# Reading the interface between a minibinder and a Spirulina M67 peptidase

The target is an M67 family peptidase from Spirulina, or possibly one domain of it.

Target sequence: MVLCLTAAHTEALCVHSQQAYPEECCGVLLGHWVAGDGIVVEVVAMANVWGQGDLGDLAALGDRDGTDRRRNFALDPQAFLEIQRTARDRQQSILGIYHSHPDHPAVPSEFDRAIAWPEYHYLILAIDQGEKVTMKNWQLDDQGYFQPVPLHLANP

The site combines a helix face, a loop bearing aromatic side chains, and a stretch rich in glycine, aspartate and leucine. A 65-residue minibinder meets it mainly through its first and third helices.

Starting binder: MRKKRRMSFEELMEELMEIVKKNGDKKSDPELEEEAKKLFKENGVSERQAAVLIYFFRMFLAKYR

A model of the two together, with the target as the first chain:
Amino acid sequence: MVLCLTAAHTEALCVHSQQAYPEECCGVLLGHWVAGDGIVVEVVAMANVWGQGDLGDLAALGDRDGTDRRRNFALDPQAFLEIQRTARDRQQSILGIYHSHPDHPAVPSEFDRAIAWPEYHYLILAIDQGEKVTMKNWQLDDQGYFQPVPLHLANP
Amino acid sequence: MRKKRRMSFEELMEELMEIVKKNGDKKSDPELEEEAKKLFKENGVSERQAAVLIYFFRMFLAKYR
């Protein structure tokens, strides 16, 4: 099982992470499941809404600063529902979620694991000092721990 | 193919919206959150995942009530 991206998708992800630096960026990967592989057809950038509204129990799971988008991210629920509806109308699936780690490795945190869903890929972009971007893809196993999942670059 | 499955994140989000639409003007916020938590328990949602879903649910209550 792999996640397949084009060069154009990779560029869009890099640009989004660079533009958001030093804050975490996030968004959604849309496409198709083909024989267990995820074939991305669209990268949908989303606003990081961490710290908007009552965080409730989320504050205990994330870093202690409830407004620090440099170390935390949250998707906008209304925007996510709109993306879900639009994808369904186009016969596409949400394959996964992406987010960036400014100045930290592309390795899931305990927060990333705690909020993750087993059906999604989790694409993490490490962005070093706002310039160098490294990507790794992850998915929860049956025990609820992230395992690396190969990224495959499709030719244009 | 196995037929045993839990609700996906997307299905849970749709059910949260239905709770707000159906009972949003009839019940208090704590009562609506209890309905949401019951849904999570019935579908094997972890306590940590529930915290994320409750955060989203509160945003639904603010917008769609």

Every structure and binding outcome here comes from computational prediction, and none has been measured. Each mutant is built on and compared with the baseline, meaning the best design so far. Target residues are always labelled as such; all others belong to the binder.

## Around target W117

The first mutant is V45->Y, at a loop residue that rests against target W117. Binding drops, per the model. The mutant cannot be placed reliably, so there are no new contacts to inspect, but a tyrosine ring may be too bulky beside the tryptophan.

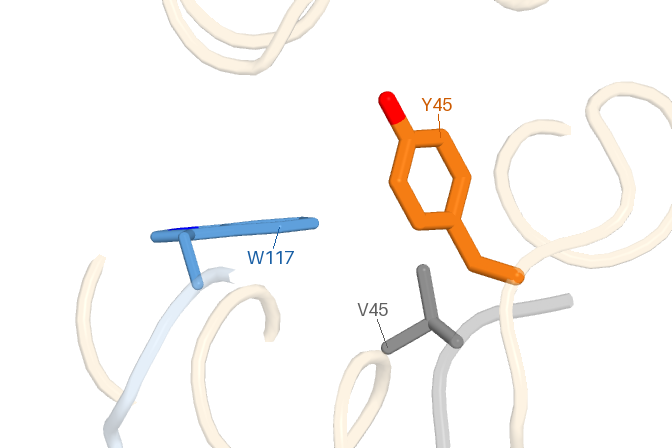
V45->Y beside target W117, with the old side chain in gray, the new one in orange and the target in blue. Throughout, dashed lines are the polar contacts of just the one model drawn; some don't hold up in repeat predictions, and the text doesn't count them.

Next come F9->Y and V45->E. F9, in helix 1, lies against target F80, W117 and Y120 and has a backbone hydrogen bond to target E119, while V45 shares the tryptophan. Engineered into the baseline, the pair greatly loosens predicted binding. No dependable complex emerges. Burying either a hydroxyl or a carboxylate among aromatic rings could be costly.

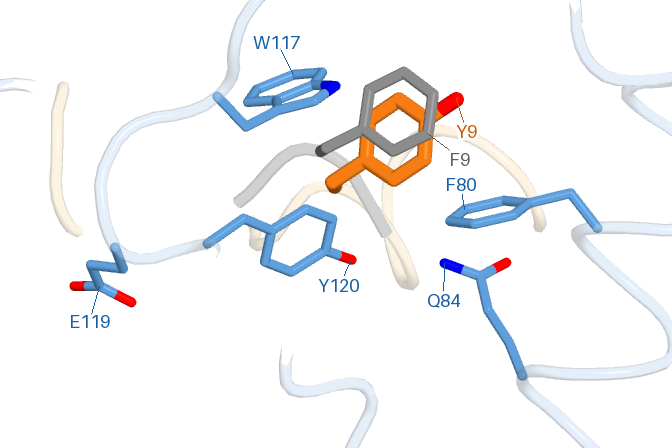
F9->Y with target F80, Q84, W117, E119 and Y120.

L12->R and L53->W replace two leucines that touch target W117 from helices 1 and 3. Mutant versus baseline, the predicted advantage goes to the baseline. The placement is uncertain, though added charge and added bulk are both plausible problems in a snug, greasy patch.

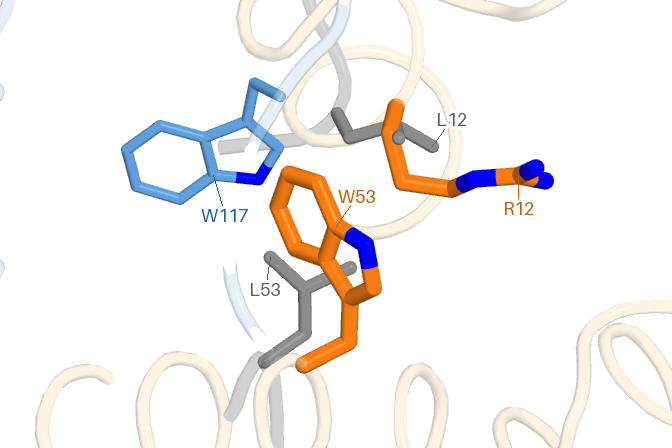
L53->W and L12->R around target W117.

L53->M and F56->L alter helix 3 where it meets target W117 and P77, respectively. Relative to the baseline, this mutant probably binds about the same, and it is not kept. Both new residues retain those partners. Y55 and M59 gain contacts with a target loop, while F60 loses target P77 and L81, so the changes may cancel.

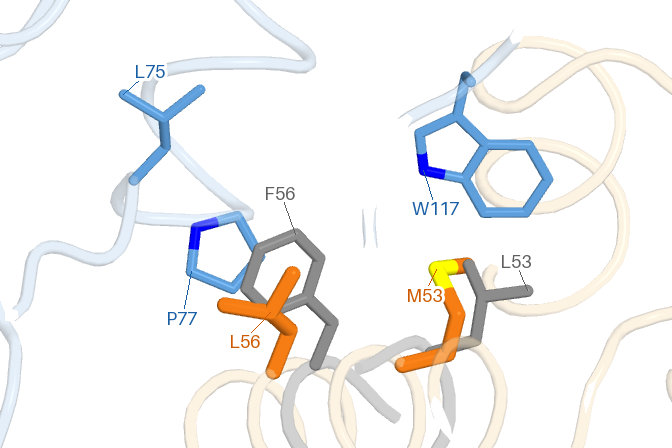
F56->L and L53->M with target L75, P77 and W117.

## The target's helix face and glycine-rich stretch

S8->Y, E14->Q and M59->Y arrive together. Loop residue S8 grazes target E119, E14 in helix 1 hydrogen-bonds to target Q84 and forms a salt bridge with target R88, and M59 in helix 3 touches target P77. In terms of predicted binding, this is neither a gain nor a loss, so the baseline stays.

Y8 now leans on target E119, Q14 keeps the hydrogen bond, and Y59 adds one to target Q78. The salt bridges from position 14 to target R88 and from K63 to target D76 disappear, perhaps offsetting those gains.

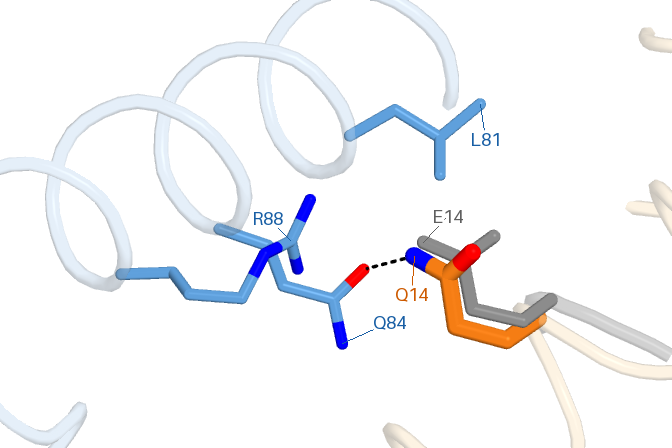
E14->Q with target L81, Q84 and R88.

E14->V changes the same glutamate, this time alongside Y55->D. Y55, in helix 3, nestles against target D54, L55, L58 and A74 and hydrogen-bonds to the backbone of target Q52. With both mutations, predicted affinity falls sharply. The model finds no convincing arrangement. Valine cannot make glutamate's polar contacts, and aspartate would replace a broad ring with a negative charge near target D54, so either could be responsible.

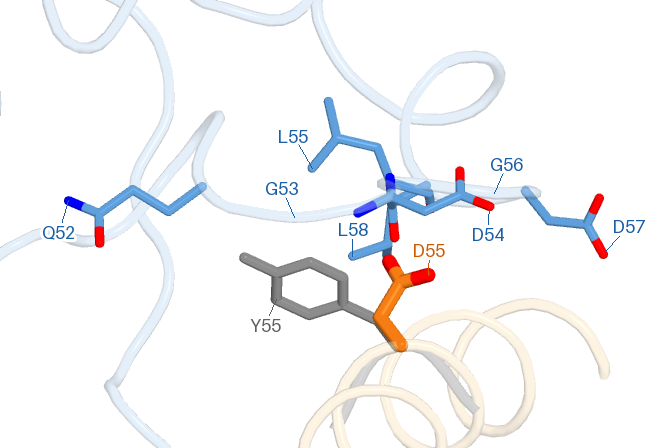
Y55->D laid onto the earlier design's pose, with target Q52 through L58.

Another mutant combines L53->I, Y55->F and Y64->T. In helix 3, L53 touches target W117, Y55 holds the glycine-rich stretch, and Y64 contacts target Q78. Modelled binding drops. Without a trustworthy structure, the missing hydroxyl at 55, the branching at 53 and the lost ring at 64 all remain suspects.

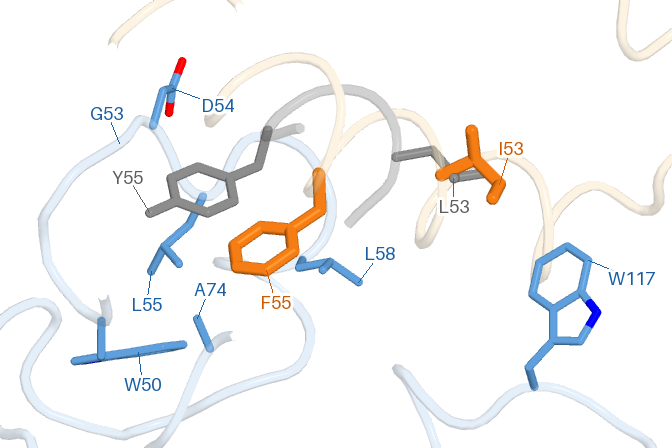
Y55->F and L53->I with target W50, D54, L55, L58, A74 and W117.

## The aromatic cluster and the middle of helix 3

Now take F9->H, A51->V and F56->M. F9 sits among target F80, W117 and Y120, A51 only brushes target D57, L58 and L61, and F56 touches target P77. Engineered into the baseline, the trio greatly tightens predicted binding, and this mutant becomes the baseline.

H9 keeps the aromatic contacts and the backbone bond while adding a hydrogen bond to target Y120. V51 settles against the residues that alanine hardly reached, and M56 stays on target P77. A ring that can hydrogen-bond and a better-filled gap are both plausible contributors, but their shares cannot be separated.

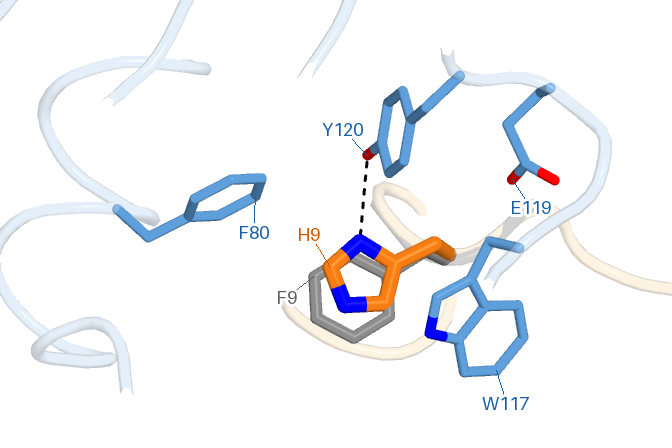
F9->H with target F80, W117, E119 and Y120.

H9->F and E10->D restore the phenylalanine in that cluster and shorten its neighbor. In this baseline, E10 touches target Q84, shares a backbone hydrogen bond with it and pairs with target R88. Head to head, the baseline has a large predicted advantage.

F9 lacks the hydrogen bond to target Y120, although D10 makes one instead, and E14 loses contacts with target L81, Q84 and R85. The pair seems to disturb the polar network along helix 1.

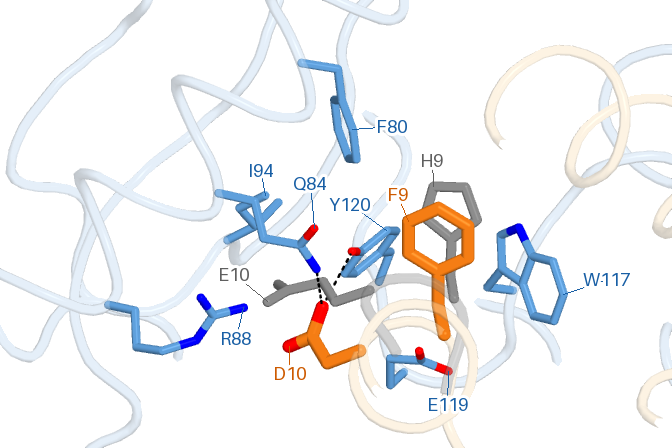
H9->F and E10->D with target F80, Q84, R88, W117 and Y120.

S8->Y, H9->Q and Y55->H span both sides of the site. S8 skims target E119, H9 occupies the aromatic cluster, and Y55 now hydrogen-bonds to the backbones of target V49 and Q52. Relative to the baseline, this mutant probably binds far worse. Its position on the target is unresolved. Since S8->Y appeared in an earlier tie, losing the ring at 9 or tyrosine's reach at 55 seems the likelier cause.

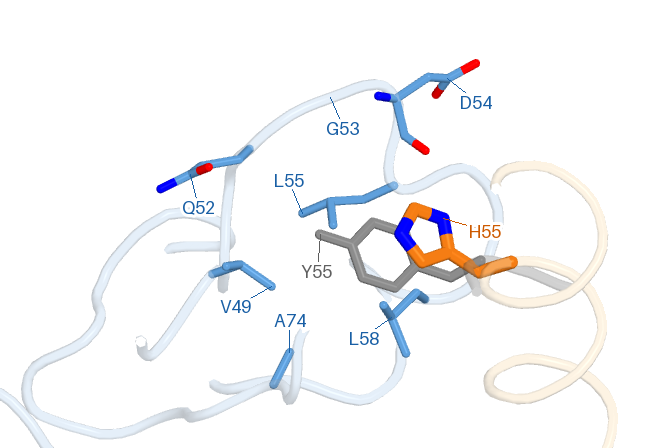
Y55->H with target V49, Q52, D54, L55, L58 and A74.

L53->V and Y55->F trim the leucine on target W117 and remove the tyrosine's hydroxyl beside the target backbone. In terms of predicted binding, this is a long step backward. V53 still touches the tryptophan, but V45 no longer does. F55 keeps much of the ring's packing without the hydrogen bonds, which suggests that the hydroxyl matters, although the smaller residue at 53 may share the blame.

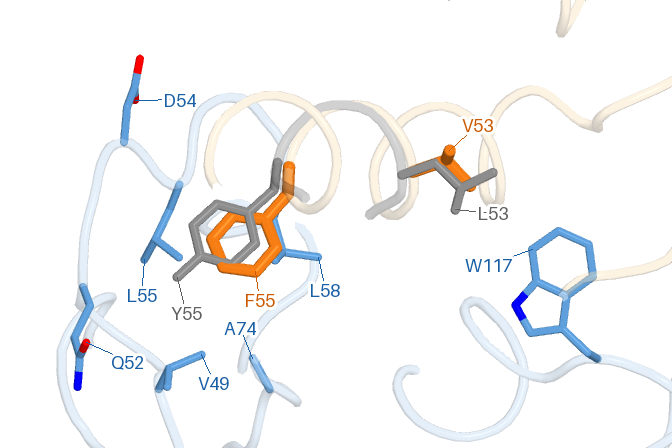
Y55->F and L53->V with target V49, Q52, D54, L55, L58 and W117.

## Near target I115 and Q84

V52->N changes a single helix 3 residue that rests on target I115. With this mutation, computed affinity falls. N52 still touches the isoleucine, but R48 leaves target L61 and bonds to the backbone of target R113, bringing two positive charges close. Hydrogen bonds from H9 to target E119 and from E14 to target Q84 also go. The cost may lie in these knock-on changes more than in the amide itself.

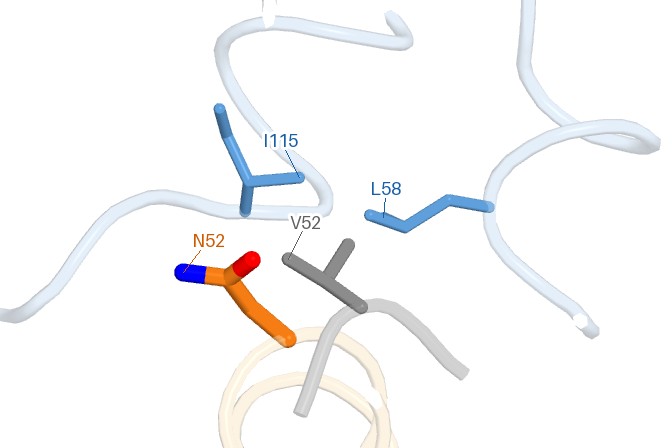
V52->N with target L58 and I115.

E10->L and L53->M replace the glutamate facing target Q84 and R88 and the leucine on target W117. Binding drops, according to the model. L10 lies against target F80 and Q84 and M53 keeps the tryptophan, but E14 loses contacts with target L81, Q84 and R85. Because L53->M was part of an earlier tie, the missing carboxylate is the stronger suspect.

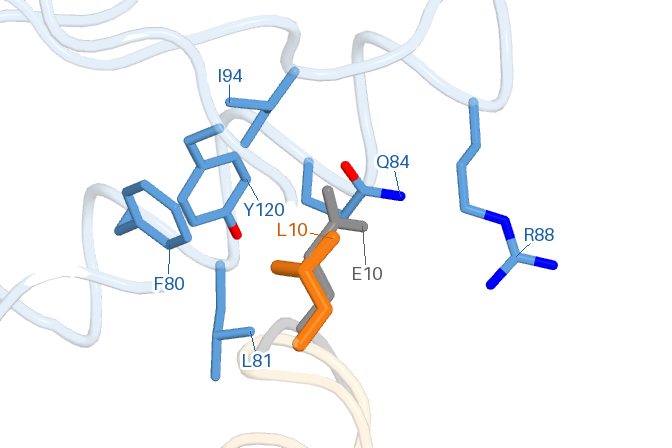
E10->L with target F80, L81, Q84, R88, I94 and Y120.

## The start of helix 3 and the loop before it

R48->G removes a helix 3 side chain that touches target L61 and A114 and forms a salt bridge with target E110. Engineered into the baseline, the mutation tightens predicted binding and is carried forward.

G48 makes only glancing contact with target L61, A114 and I115, and Q49 loses its contact with target I115, so the contacts do not explain the gain. One possibility is that accommodating the long, charged arginine costs more than its salt bridge returns.

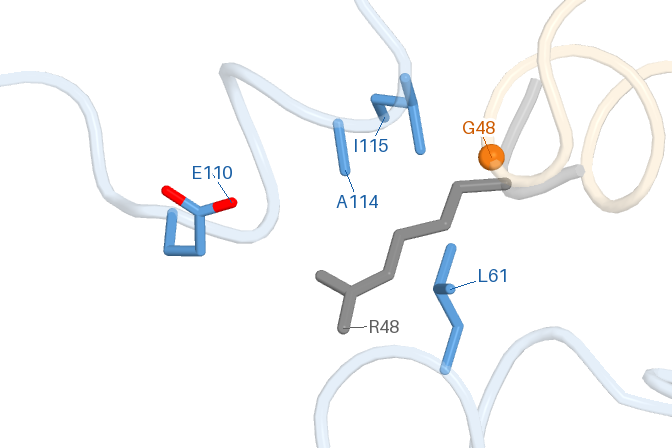
R48->G with target L61, E110, A114 and I115.

V45->K revisits the loop valine on target W117. Against the new baseline, the mutant is at a large predicted disadvantage. K45 still reaches the tryptophan, but E14 and Y55 lose hydrogen bonds to target Q84 and V49, and R58 loses its salt bridge with target D54. Such scattered losses suggest that valine's compact shape helps seat the whole binder.

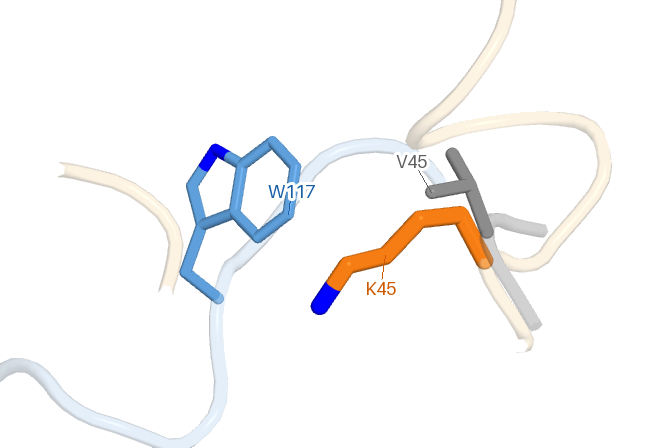
V45->K beside target W117.

E14->Q, Q49->N and V52->K come as a set. E14 contacts target L81 and Q84 and pairs with target R85 and R88. Q49, in helix 3, bonds to the backbone of target A116 and touches target W117, while V52 meets target I115. Relative to the baseline, this mutant probably binds much worse.

The binder shifts, with K52 taking the backbone bond to target A116, N49 lying against target W117 and P118, and Q14 hydrogen-bonding to target R85. V45 comes off the tryptophan. A shorter residue at 49 and a longer one at 52 may pull the helix out of place, and position 14 also gives up its salt bridges.

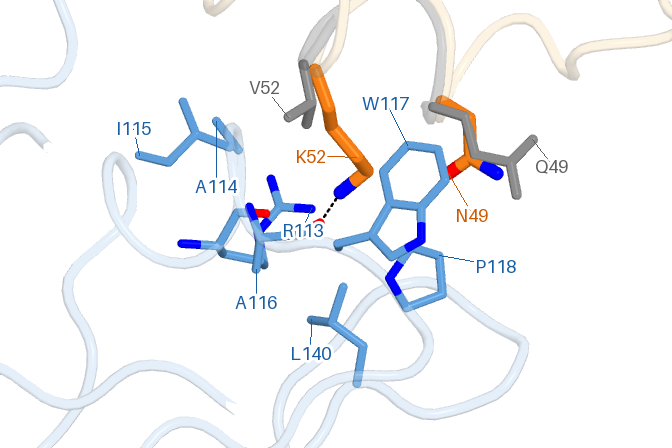
V52->K and Q49->N with target R113 through P118 and L140, the old binder laid onto the new pose.

V45->A and Q49->R change two neighbors of target W117, the second also bonded to the backbone of target A116. In terms of modelled binding, this is a major step backward. R49 keeps both interactions and adds target I115, but A45 has no persistent target contact, and R58 loses its salt bridge. Alanine may be too short, though the arginine could also contribute.

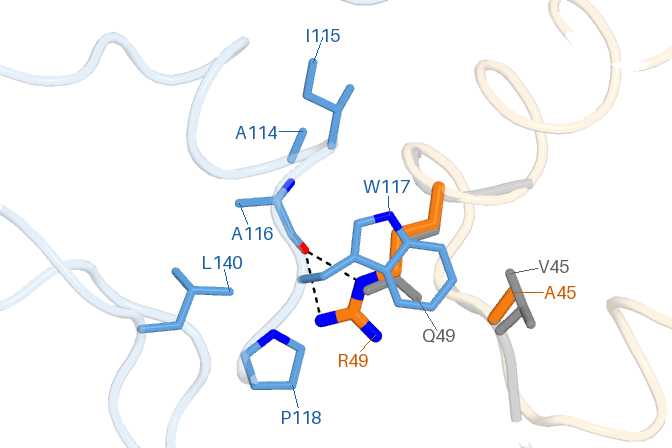
Q49->R and V45->A with target A114 through P118 and L140.

## Along helix 3 and the rim of the site

V52->N returns, now with F60->L. V52 touches target I115, and F60, farther along helix 3, covers target P77, Q78 and L81. With these mutations, predicted affinity rises, and both join the baseline.

N52 contacts target L58 and I115, while L60 keeps target P77 and L81. M13 reaches target L81, and Q49 and Y55 gain hydrogen bonds to the backbones of target A114 and G51, although E14 lets go of target R85. Since V52->N alone fared worse earlier, its effect may depend on the removal of R48, or the smaller L60 may allow a closer fit that outweighs it.

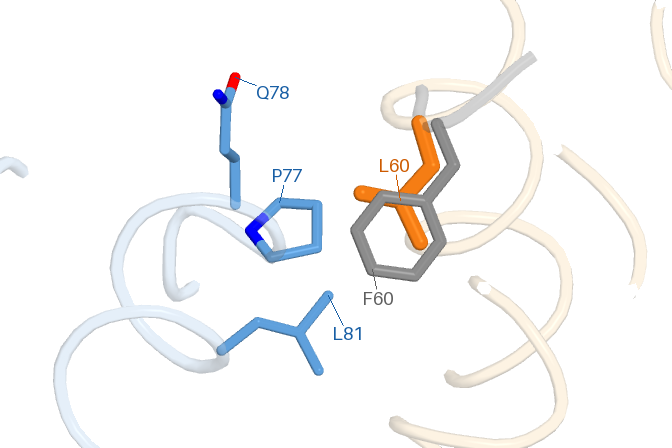
F60->L with target P77, Q78 and L81.

S46->W enlarges a loop residue that scarcely reaches target A114. Binding holds steady, per the model, and the mutation is not kept. W46 finds target L140 and G144, while N52, R58 and K63 give up interactions with target L58, D54 and Q78, respectively. The extra surface at the rim seems to be paid for along helix 3.

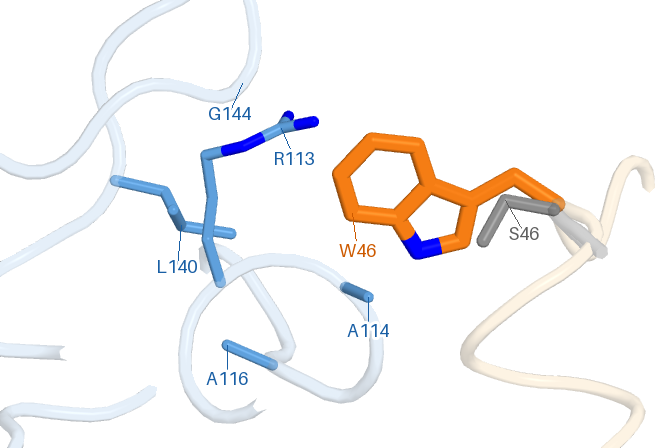
S46->W with target R113, A114, A116, L140 and G144.

## The interface as a whole

The best design carries F9->H, R48->G, A51->V, V52->N, F56->M and F60->L. It is predicted to bind far better than the starting design, and its interface is modelled with confidence.

Final binder: MRKKRRMSHEELMEELMEIVKKNGDKKSDPELEEEAKKLFKENGVSEGQAVNLIYMFRMLLAKYR

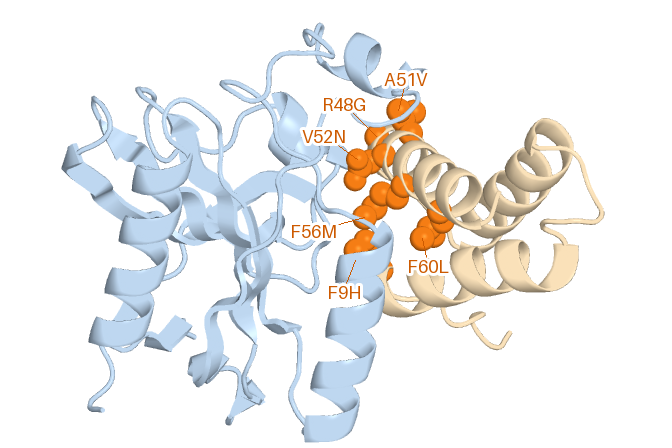
The final complex, with the target in pale blue, the binder in pale orange and the side chains that differ from the start as orange spheres.

The predictions favor a binder that surrounds target W117 with medium-sized hydrophobic side chains at 12, 45 and 53. Valine at 45 is especially well supported, since every mutant that replaces it fares worse. Histidine at 9 suits the aromatic cluster by offering both a ring and a hydrogen bond, and glutamine at 49 reaches the target backbone. Across the site, the preferred designs use valine at 51 and tyrosine at 55, which combines packing with backbone hydrogen bonds.

On the target's helix face, they favor aliphatic or methionine side chains at 13, 17, 56, 59 and 60 around target P77 and L81, with glutamates at 10 and 14 near target Q84 and R88. Glycine is preferred to arginine at 48, while asparagine at 52 is supported only alongside G48 and L60.

The same predictions argue against charge or extra bulk at 12, 45 and 53, against replacing Y55, and against shortening or neutralizing E10, although much of that evidence comes from combined mutations. They also discourage judging a mutation by its own contacts alone, because a local gain on this target often comes with a loss elsewhere.